# Nanobody Substitutions Against LptE: Worked Problems

The target is the LPS assembly lipoprotein LptE from Nisaea, and the binder is a nanobody.

Target sequence: MIKISPIPDRAGQLLRNSLRDKLTPRGVPSQPRYRLDIGLNETRTNLVILKDATSTYSKLRMVATFALVDLQTGKPVQRGQSESTTTFNRVDSDFADLAAEKDARRRAADEISEDIRLRLGLYFNRLRGT

Starting nanobody sequence: QVKLQESGGGLVQPGGSLRLSCASSVPISSILIMGWYRQAPGKQRELVAGIFISGYTFYADSVKGRFTISRDDAKNTVFLQMNSLTTEDTAVYYCNAEIFESGVEYNYWGQGTQVTVSS

The predicted pose of the binder on its target:
Amino acid sequence: MIKISPIPDRAGQLLRNSLRDKLTPRGVPSQPRYRLDIGLNETRTNLVILKDATSTYSKLRMVATFALVDLQTGKPVQRGQSESTTTFNRVDSDFADLAAEKDARRRAADEISEDIRLRLGLYFNRLRGT
Amino acid sequence: QVKLQESGGGLVQPGGSLRLSCASSVPISSILIMGWYRQAPGKQRELVAGIFISGYTFYADSVKGRFTISRDDAKNTVFLQMNSLTTEDTAVYYCNAEIFESGVEYNYWGQGTQVTVSS
């Protein structure tokens, strides 16, 4: 029932894919009733810098801001913001650092998509329970 | 505090065009919904057009096909191109932004810009 808007960049594709797995596990709906409009912002912060200018820990903060739009009316019926912060260790290896950052990003996207799934589930349950 | 600055209003003849701008003090890529509203004397403020954080747009029926909303994230600015203006489009036009700060939704408004369509 829900079409998910495109989300730019690599992090956006990870979030969109995780949302599809949770919200449309049986495939994309042929005639969606709703559209989920999402914007994603990502911030990286280095927490510790060694004396040789290398970082040992980094934080990855992802913030998704969203609206659920009823496509019959064109109006938003739910609005919200979901945030996840993950950490990863940095080492003296460019390959290992890239892998750690990718893993942190996947974990953050999974947390955000689960939070959105739960909030949308509560909304749809309220519609059924009068 | 978020500030919105409108510009581009003025006097125009029927059938003419105007382009309104709304500059934002914060990145518009983080703003859930930006839009334009208008208020004519003695009437309630009404939606004209909006743009979601995703880039999808929406319009009031009275302006569809004549008005176009767009944005330029690099300039932190939203535009309203108004074509084929009529006297019924005369109003103060307000820019609006729906923004989340620490999980709480806020609405910010600009000061408004006057659009007058007159012979």

The structures and effects described here are all computed by a structure prediction model, not measured, and may not reflect real binding.

## 1. Threonine in place of Ile53

Residue 53 lies in CDR2 of the binder. The starting design is the first baseline. What happens when threonine takes the place of Ile53?

Prediction: the mutant comes out far behind the baseline, which is kept. Ile53 packs against the target's Ile38, Gly39 and Thr65, whereas Thr53 has no reliably predicted placement. Threonine is smaller and more polar than isoleucine, which probably suits this greasy contact less well.

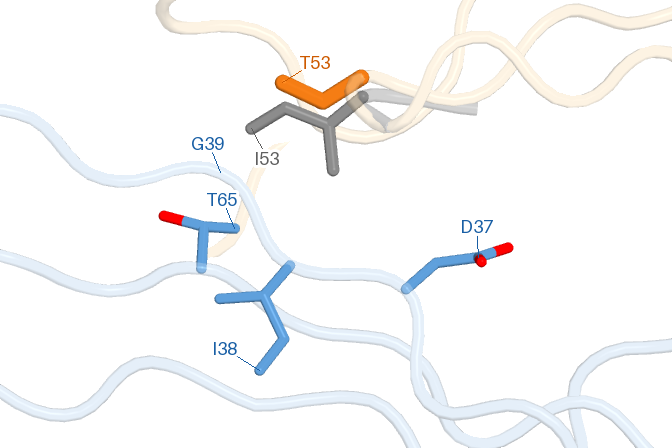
Threonine in place of Ile53, laid onto the earlier design's pose, near the target's Asp37, Ile38, Gly39 and Thr65, with the old side chain gray, the new one orange and the target's residues blue. Here and below, any dashes link polar atoms that lie close in one sampled model; the text counts only contacts that most of the models share.

## 2. Valine in place of Ile28

Residue 28 is in CDR1. Does trimming this isoleucine to valine matter?

Prediction: the substitution is expected to help, and the mutant becomes the new baseline. The contacts do not explain why, since neither Ile28 nor Val28 holds a steady contact with the target.

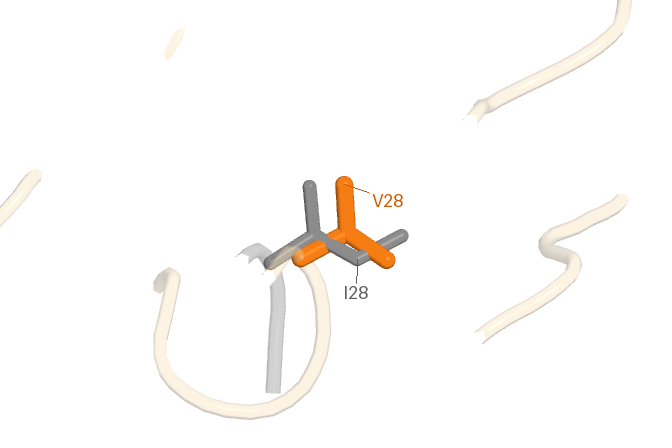
Valine in place of Ile28, with no target residue close enough to be drawn.

## 3. Histidine in place of Ile53

With Val28 now in the baseline, how does histidine fare at position 53 in CDR2?

Prediction: the mutant is predicted to bind much more weakly, so the baseline stands. Ile53 packs on the target's Ile38 and Gly39, and with His53 the model finds no dependable arrangement. Histidine brings a ring, but a polar one, likely a poor substitute for isoleucine's purely hydrophobic side chain.

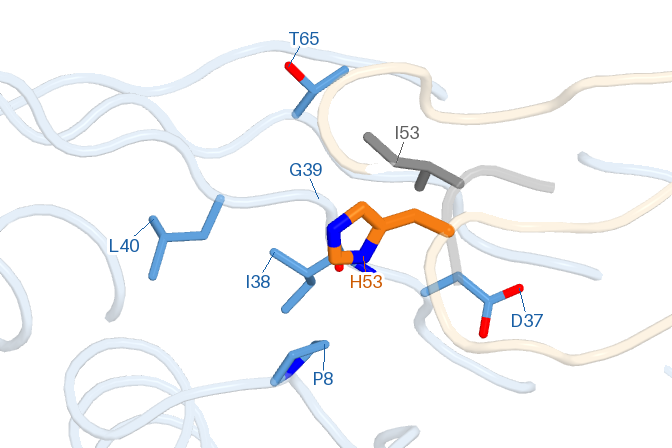
Histidine in place of Ile53, near the target's Pro8, Asp37, Ile38, Gly39, Leu40 and Thr65.

## 4. Glutamine in place of Ile33

Ile33 belongs to CDR1. Can a longer, polar side chain replace it?

Prediction: predicted affinity decreases sharply, and the baseline is unchanged. Ile33 makes only light contact with the target's Pro76 and Arg79, yet the mutant's binding pose can no longer be trusted. Glutamine's polar end may be unwelcome beside Pro76, though such slight contacts leave much of the size of this loss unexplained.

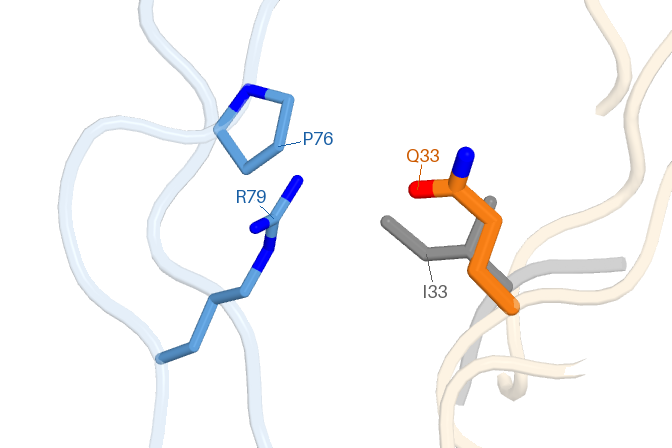
Glutamine in place of Ile33, near the target's Pro76 and Arg79.

## 5. Lysine in place of Gly103

Gly103 is in CDR3 and has no side chain. What does a long, positively charged one do there?

Prediction: almost nothing, as the mutant comes out level with the baseline, which stays in place. Before and after, the backbone of residue 103 hydrogen-bonds to the target's Gln81. Because that bond comes from the backbone, it can plausibly survive a change of side chain.

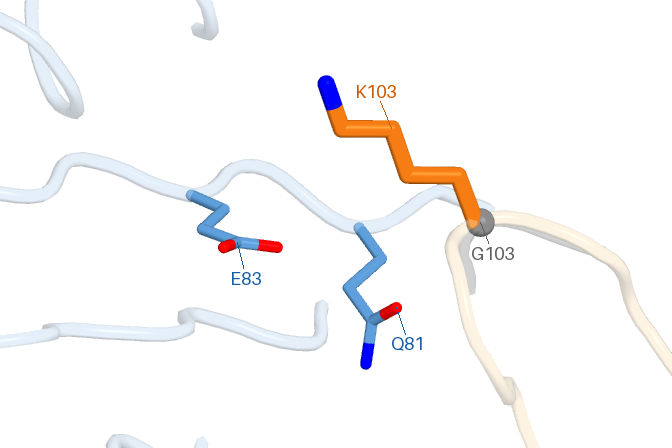
Lysine in place of Gly103, near the target's Gln81 and Glu83.

## 6. Aspartate in place of Leu32, with threonine in place of Glu101

One substitution falls in CDR1 and the other in CDR3. How does the pair perform?

Prediction: together they are expected to hurt badly, and the baseline is retained. Leu32 packs on the target's Thr65, Phe66, Ala67 and Arg79, while Glu101 only grazes Gln81. Neither new residue has a reliable predicted position. A charged aspartate probably fits poorly against Phe66 and Ala67, but this mutant cannot separate the two effects.

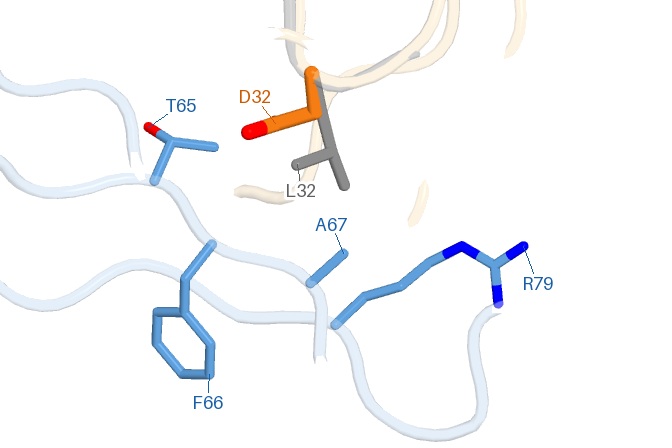
Aspartate in place of Leu32, laid onto the earlier design's pose, near the target's Thr65, Phe66, Ala67 and Arg79.

## 7. Arginine in place of Ile53

Position 53 in CDR2 now receives a long, positively charged side chain. Does the added reach pay off?

Prediction: no, the mutant comes out far behind, leaving the baseline as it is. The packing of Ile53 on the target's Ile38 and Gly39 gives way to a pose too uncertain to read. Arginine is both bulkier and charged, and either property could disturb a small hydrophobic contact.

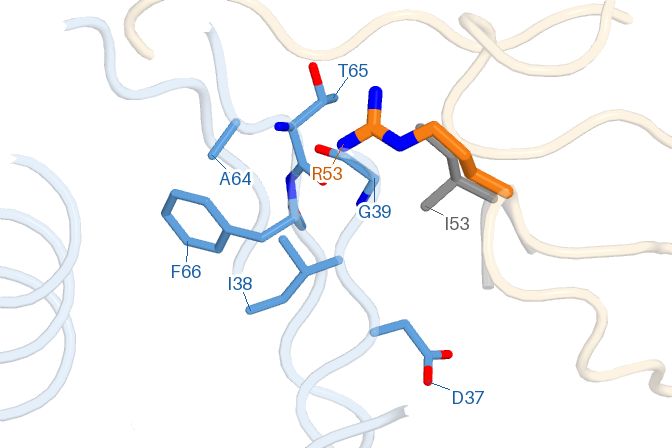
Arginine in place of Ile53, laid onto the earlier design's pose, near the target's Asp37, Ile38, Gly39, Ala64, Thr65 and Phe66.

## 8. Aspartate in place of Leu32, with asparagine in place of Gly103

Aspartate returns to CDR1, this time with a different partner in CDR3. Is the result any different?

Prediction: the mutant is again predicted to bind far more weakly, and the baseline is not replaced. The baseline has Leu32 packed on the target's Thr65, Phe66, Ala67 and Arg79, and Gly103 joined to Gln81 by a backbone hydrogen bond. Neither contact can be confidently placed in the mutant. The loss of leucine's hydrophobic surface is a likely contributor, though the pair does not prove it.

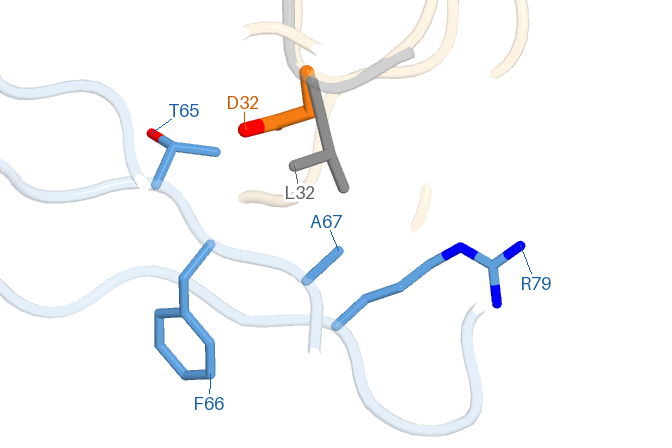
Aspartate in place of Leu32, laid onto the earlier design's pose, near the target's Thr65, Phe66, Ala67 and Arg79.

## 9. Glycine in place of Tyr56, with asparagine in place of Ser102

Tyr56 is in CDR2 and Ser102 in CDR3. What follows when the first loses its side chain and the second gains a larger one?

Prediction: predicted affinity falls steeply, and the baseline remains. Tyr56 packs on the target's Arg35, which Gly56 hardly reaches. Asn102 adds a faint contact with Arg61 to the faint one Ser102 already has with Gln81, and the binder's Phe58 now packs on Gly74. These small gains do not make up the deficit. Glycine has no side chain to offer Arg35, a plausible part of the cause, but the two effects remain entangled.

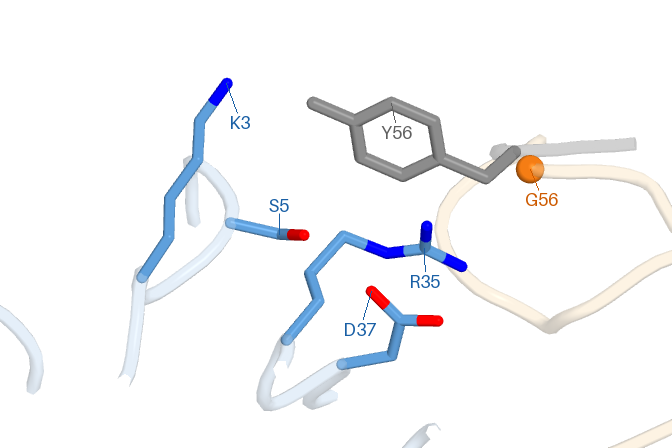
Glycine in place of Tyr56, near the target's Lys3, Ser5, Arg35 and Asp37.

## 10. Tyrosine in place of Leu32, with leucine in place of Glu105

Here CDR1 gains an aromatic ring, while CDR3 exchanges a negative charge for a hydrophobic side chain. Does the trade work?

Prediction: the pair is expected to hurt severely, so the baseline carries on. Leu32 packs on the target's Thr65, Phe66, Ala67 and Arg79, and Glu105 forms a salt bridge with Arg79. Neither replacement settles into a credible pose. Tyrosine may be too large for leucine's place, and leucine cannot form a salt bridge, but the blame cannot be divided.

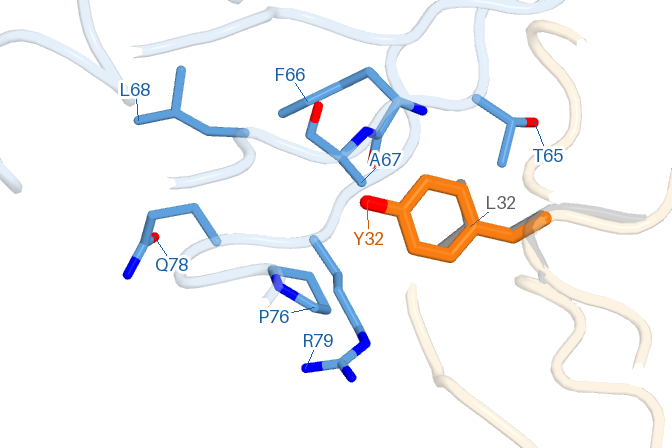
Tyrosine in place of Leu32, laid onto the earlier design's pose, near the target's Thr65, Phe66, Ala67, Leu68, Pro76, Gln78 and Arg79.

## 11. Valine in place of Ile53

Valine is hydrophobic and only slightly smaller than isoleucine. Is it close enough for position 53?

Prediction: the mutant comes out far behind the baseline, which is kept. Yet Val53 packs on the same target residues as Ile53, namely Ile38 and Gly39, so the listed contacts do not explain the drop. The slightly smaller side chain may fill the space less well.

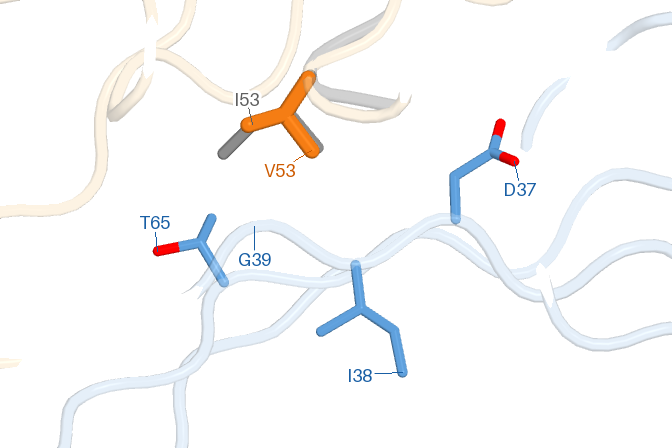
Valine in place of Ile53, near the target's Asp37, Ile38, Gly39 and Thr65.

## 12. Asparagine in place of Tyr56

CDR2 position 56 is changed alone, from a large aromatic residue to a small polar one. Which does the prediction prefer?

Prediction: asparagine, as the mutant is predicted to bind more tightly and becomes the new baseline. Tyr56 only packs on the target's Arg35. Asn56 keeps that packing and adds hydrogen bonds to Ser5 and Asp37. A compact polar side chain seems well matched to these polar neighbours.

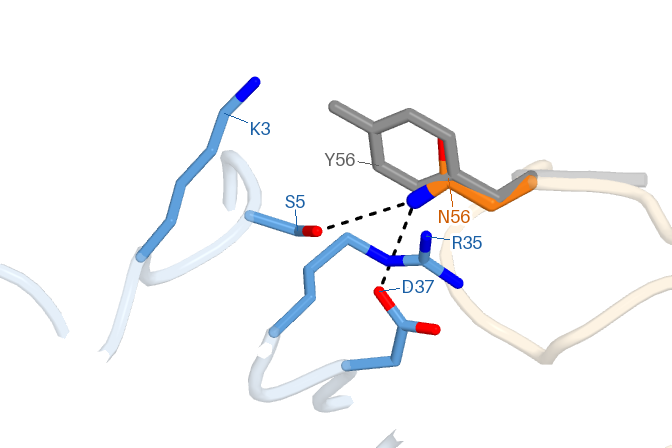
Asparagine in place of Tyr56, near the target's Lys3, Ser5, Arg35 and Asp37.

## 13. Leucine in place of Gly103

With Asn56 carried forward, what does a hydrophobic side chain contribute at CDR3 position 103?

Prediction: predicted affinity stays about the same, and the baseline is not replaced. The backbone hydrogen bond to the target's Gln81 persists, and Leu103 also packs on that residue. The extra packing brings no clear benefit, perhaps because Gln81 is itself polar.

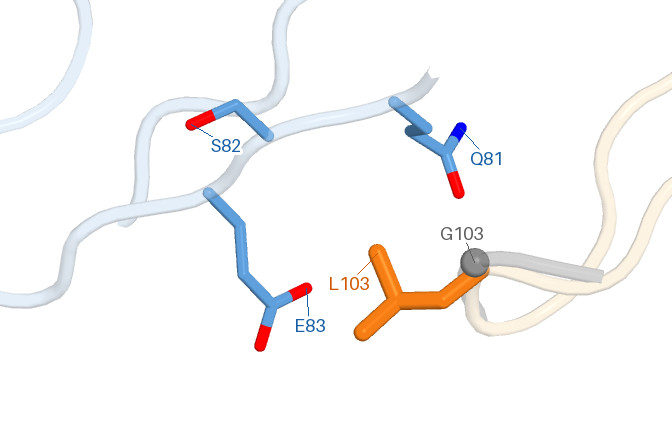
Leucine in place of Gly103, near the target's Gln81, Ser82 and Glu83.

## 14. Tyrosine in place of Phe58, with glutamine in place of Glu105

In CDR2 a phenylalanine gains a hydroxyl group, and in CDR3 a glutamate loses its charge. What is the net effect?

Prediction: the mutant comes out ahead and becomes the new baseline. Phe58 barely meets the target's Gly74, whereas Tyr58 packs on both Gly74 and Lys75. Meanwhile the salt bridge from Glu105 to Arg79 is reduced to a passing contact from Gln105. The better packing at 58 may outweigh the lost salt bridge, but neither substitution is tested alone.

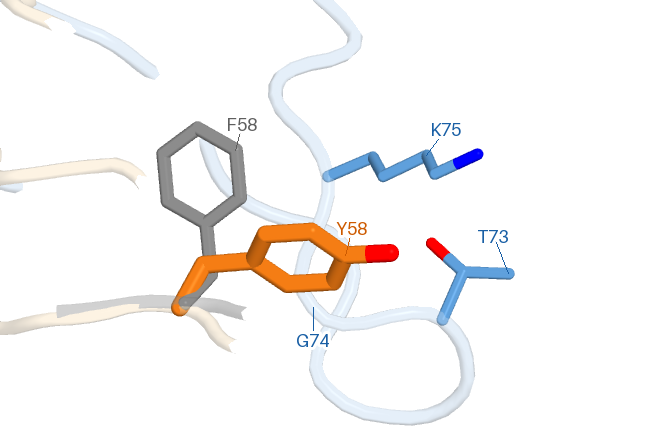
Tyrosine in place of Phe58, near the target's Thr73, Gly74 and Lys75.

## 15. Threonine in place of Ser54

Threonine keeps serine's hydroxyl and adds a methyl group. Does CDR2 position 54 notice?

Prediction: hardly, since the mutant ranks level with the baseline, which stays. Thr54 retains both the hydrogen bond to the target's Asp37 and the packing on it. Nearby, the binder's Tyr58 gains packing on Pro76 while Ile53 loses its packing on Ile38. The shared hydroxyl probably accounts for the similarity.

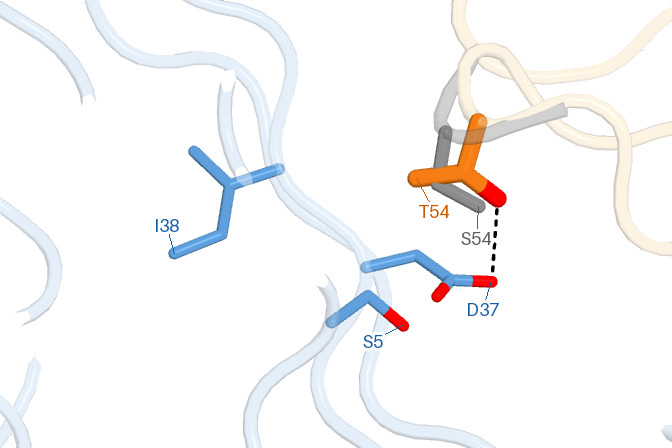
Threonine in place of Ser54, near the target's Ser5, Asp37 and Ile38.

## 16. Histidine in place of Phe52, with glutamine in place of Tyr58

Both substitutions are in CDR2, and both replace an aromatic residue with a more polar one. Can the loop absorb them?

Prediction: the pair is predicted to bind far more weakly, and the baseline holds. Phe52 packs on the target's Asp37, Val69 and Pro76, and Tyr58 on Gly74 and Lys75. Neither His52 nor Gln58 has a dependable position. Reduced hydrophobic packing is a reasonable suspect, with the share of each substitution unknown.

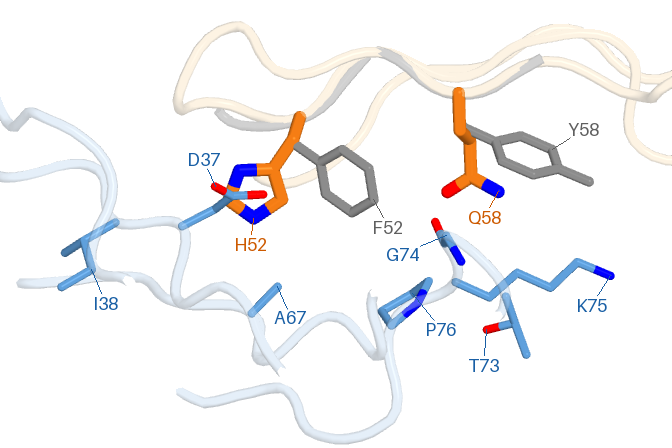
Histidine in place of Phe52 and glutamine in place of Tyr58, laid onto the earlier design's pose, near the target's Asp37, Ile38, Ala67, Thr73, Gly74, Lys75 and Pro76.

## 17. Serine in place of Phe52

Now position 52 changes alone, to a small polar residue. Can a hydrogen bond replace an aromatic ring?

Prediction: not fully, as the substitution is expected to hurt, and the baseline is kept. Ser52 hydrogen-bonds to the target's Asp37 and packs on it, but loses Val69 and Pro76. Around it, the binder's Ser54 exchanges its hydrogen bond to Asp37 for one to the backbone of Ile38, and Tyr58 trades Lys75 for Pro76. Serine is probably too small to replace the hydrophobic packing of phenylalanine.

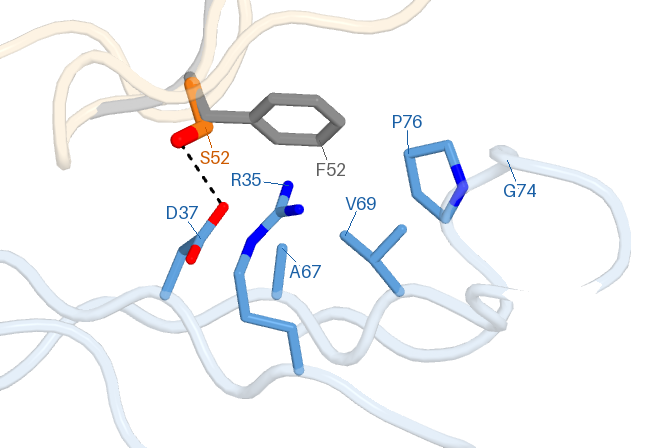
Serine in place of Phe52, near the target's Arg35, Asp37, Ala67, Val69, Gly74 and Pro76.

## 18. Asparagine in place of Leu32

Finally, CDR1 position 32 is changed without a partner. Does asparagine, polar but uncharged, suffice?

Prediction: predicted affinity decreases greatly, and the baseline stands. Leu32 packs on the target's Thr65, Phe66, Ala67 and Arg79, while Asn32 only brushes Thr65 and Gln81. The binder also adopts a different pose, so the contacts are not a like-for-like comparison. Even so, a polar side chain appears ill suited to this hydrophobic contact.

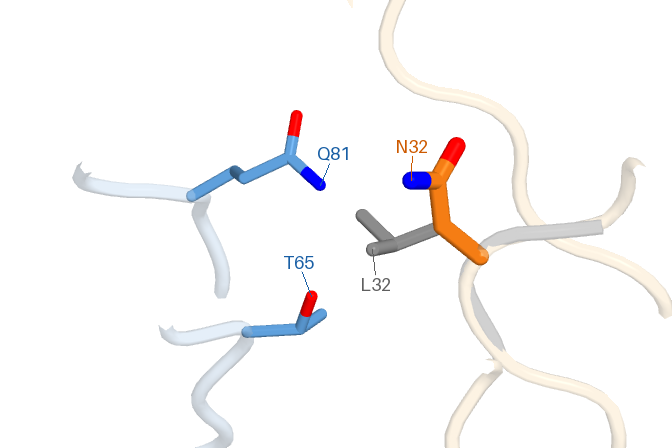
Asparagine in place of Leu32, with the old binder laid onto the new pose, near the target's Thr65 and Gln81.

## The best design and what the target wants

The overall best is the mutant from problem 14, carrying Val28, Asn56, Tyr58 and Gln105. It is predicted to bind far more tightly than the starting design, with a confidently predicted interface.

Final nanobody sequence: QVKLQESGGGLVQPGGSLRLSCASSVPVSSILIMGWYRQAPGKQRELVAGIFISGNTYYADSVKGRFTISRDDAKNTVFLQMNSLTTEDTAVYYCNAEIFESGVQYNYWGQGTQVTVSS

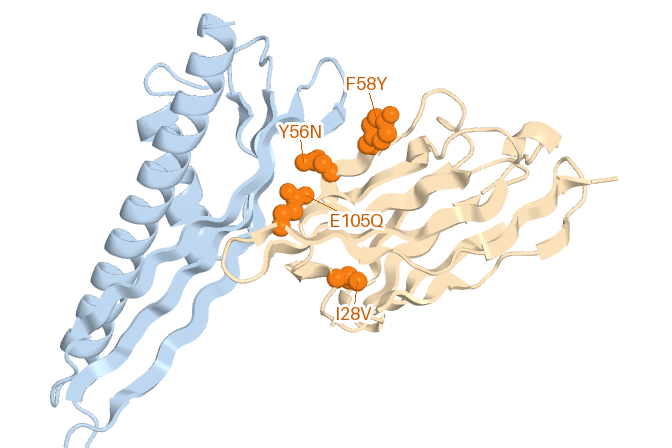
The whole final complex, with the target pale blue, the binder pale orange, and the side chains that differ from the start shown as orange spheres.

The predictions favor a hydrophobic core on the binder. Position 53 wants isoleucine: threonine, histidine, arginine and even valine all fall far behind. Position 32 wants leucine against the target's Thr65, Phe66, Ala67 and Arg79. Asparagine alone fails there, and aspartate and tyrosine fail in pairs. Position 33 favors isoleucine over glutamine, the only alternative tried. Position 52 favors phenylalanine, which reaches Val69 and Pro76; serine is worse alone, and histidine fails in a pair.

Around that core, polar groups help where they meet polar partners. Asparagine at 56 improves on tyrosine by bonding to the target's Ser5 and Asp37, and a hydroxyl at 54, from serine or threonine, also serves Asp37. Tyrosine at 58 looks favorable beside Gly74 and Lys75, though it arrives together with Gln105. That pair also suggests the salt bridge from Glu105 is dispensable in this setting. Glu98 still forms a salt bridge with the target's Arg79, and Phe100 packs nearby; neither has been varied, so keeping both is the cautious choice.

Position 103 tolerates lysine or leucine while its backbone holds Gln81, but neither brings a gain. Valine at 28 helps for reasons the contacts do not show. Above all, the predictions advise against placing polar or charged side chains at 32, 33 or 53, or giving up the aromatic ring at 52.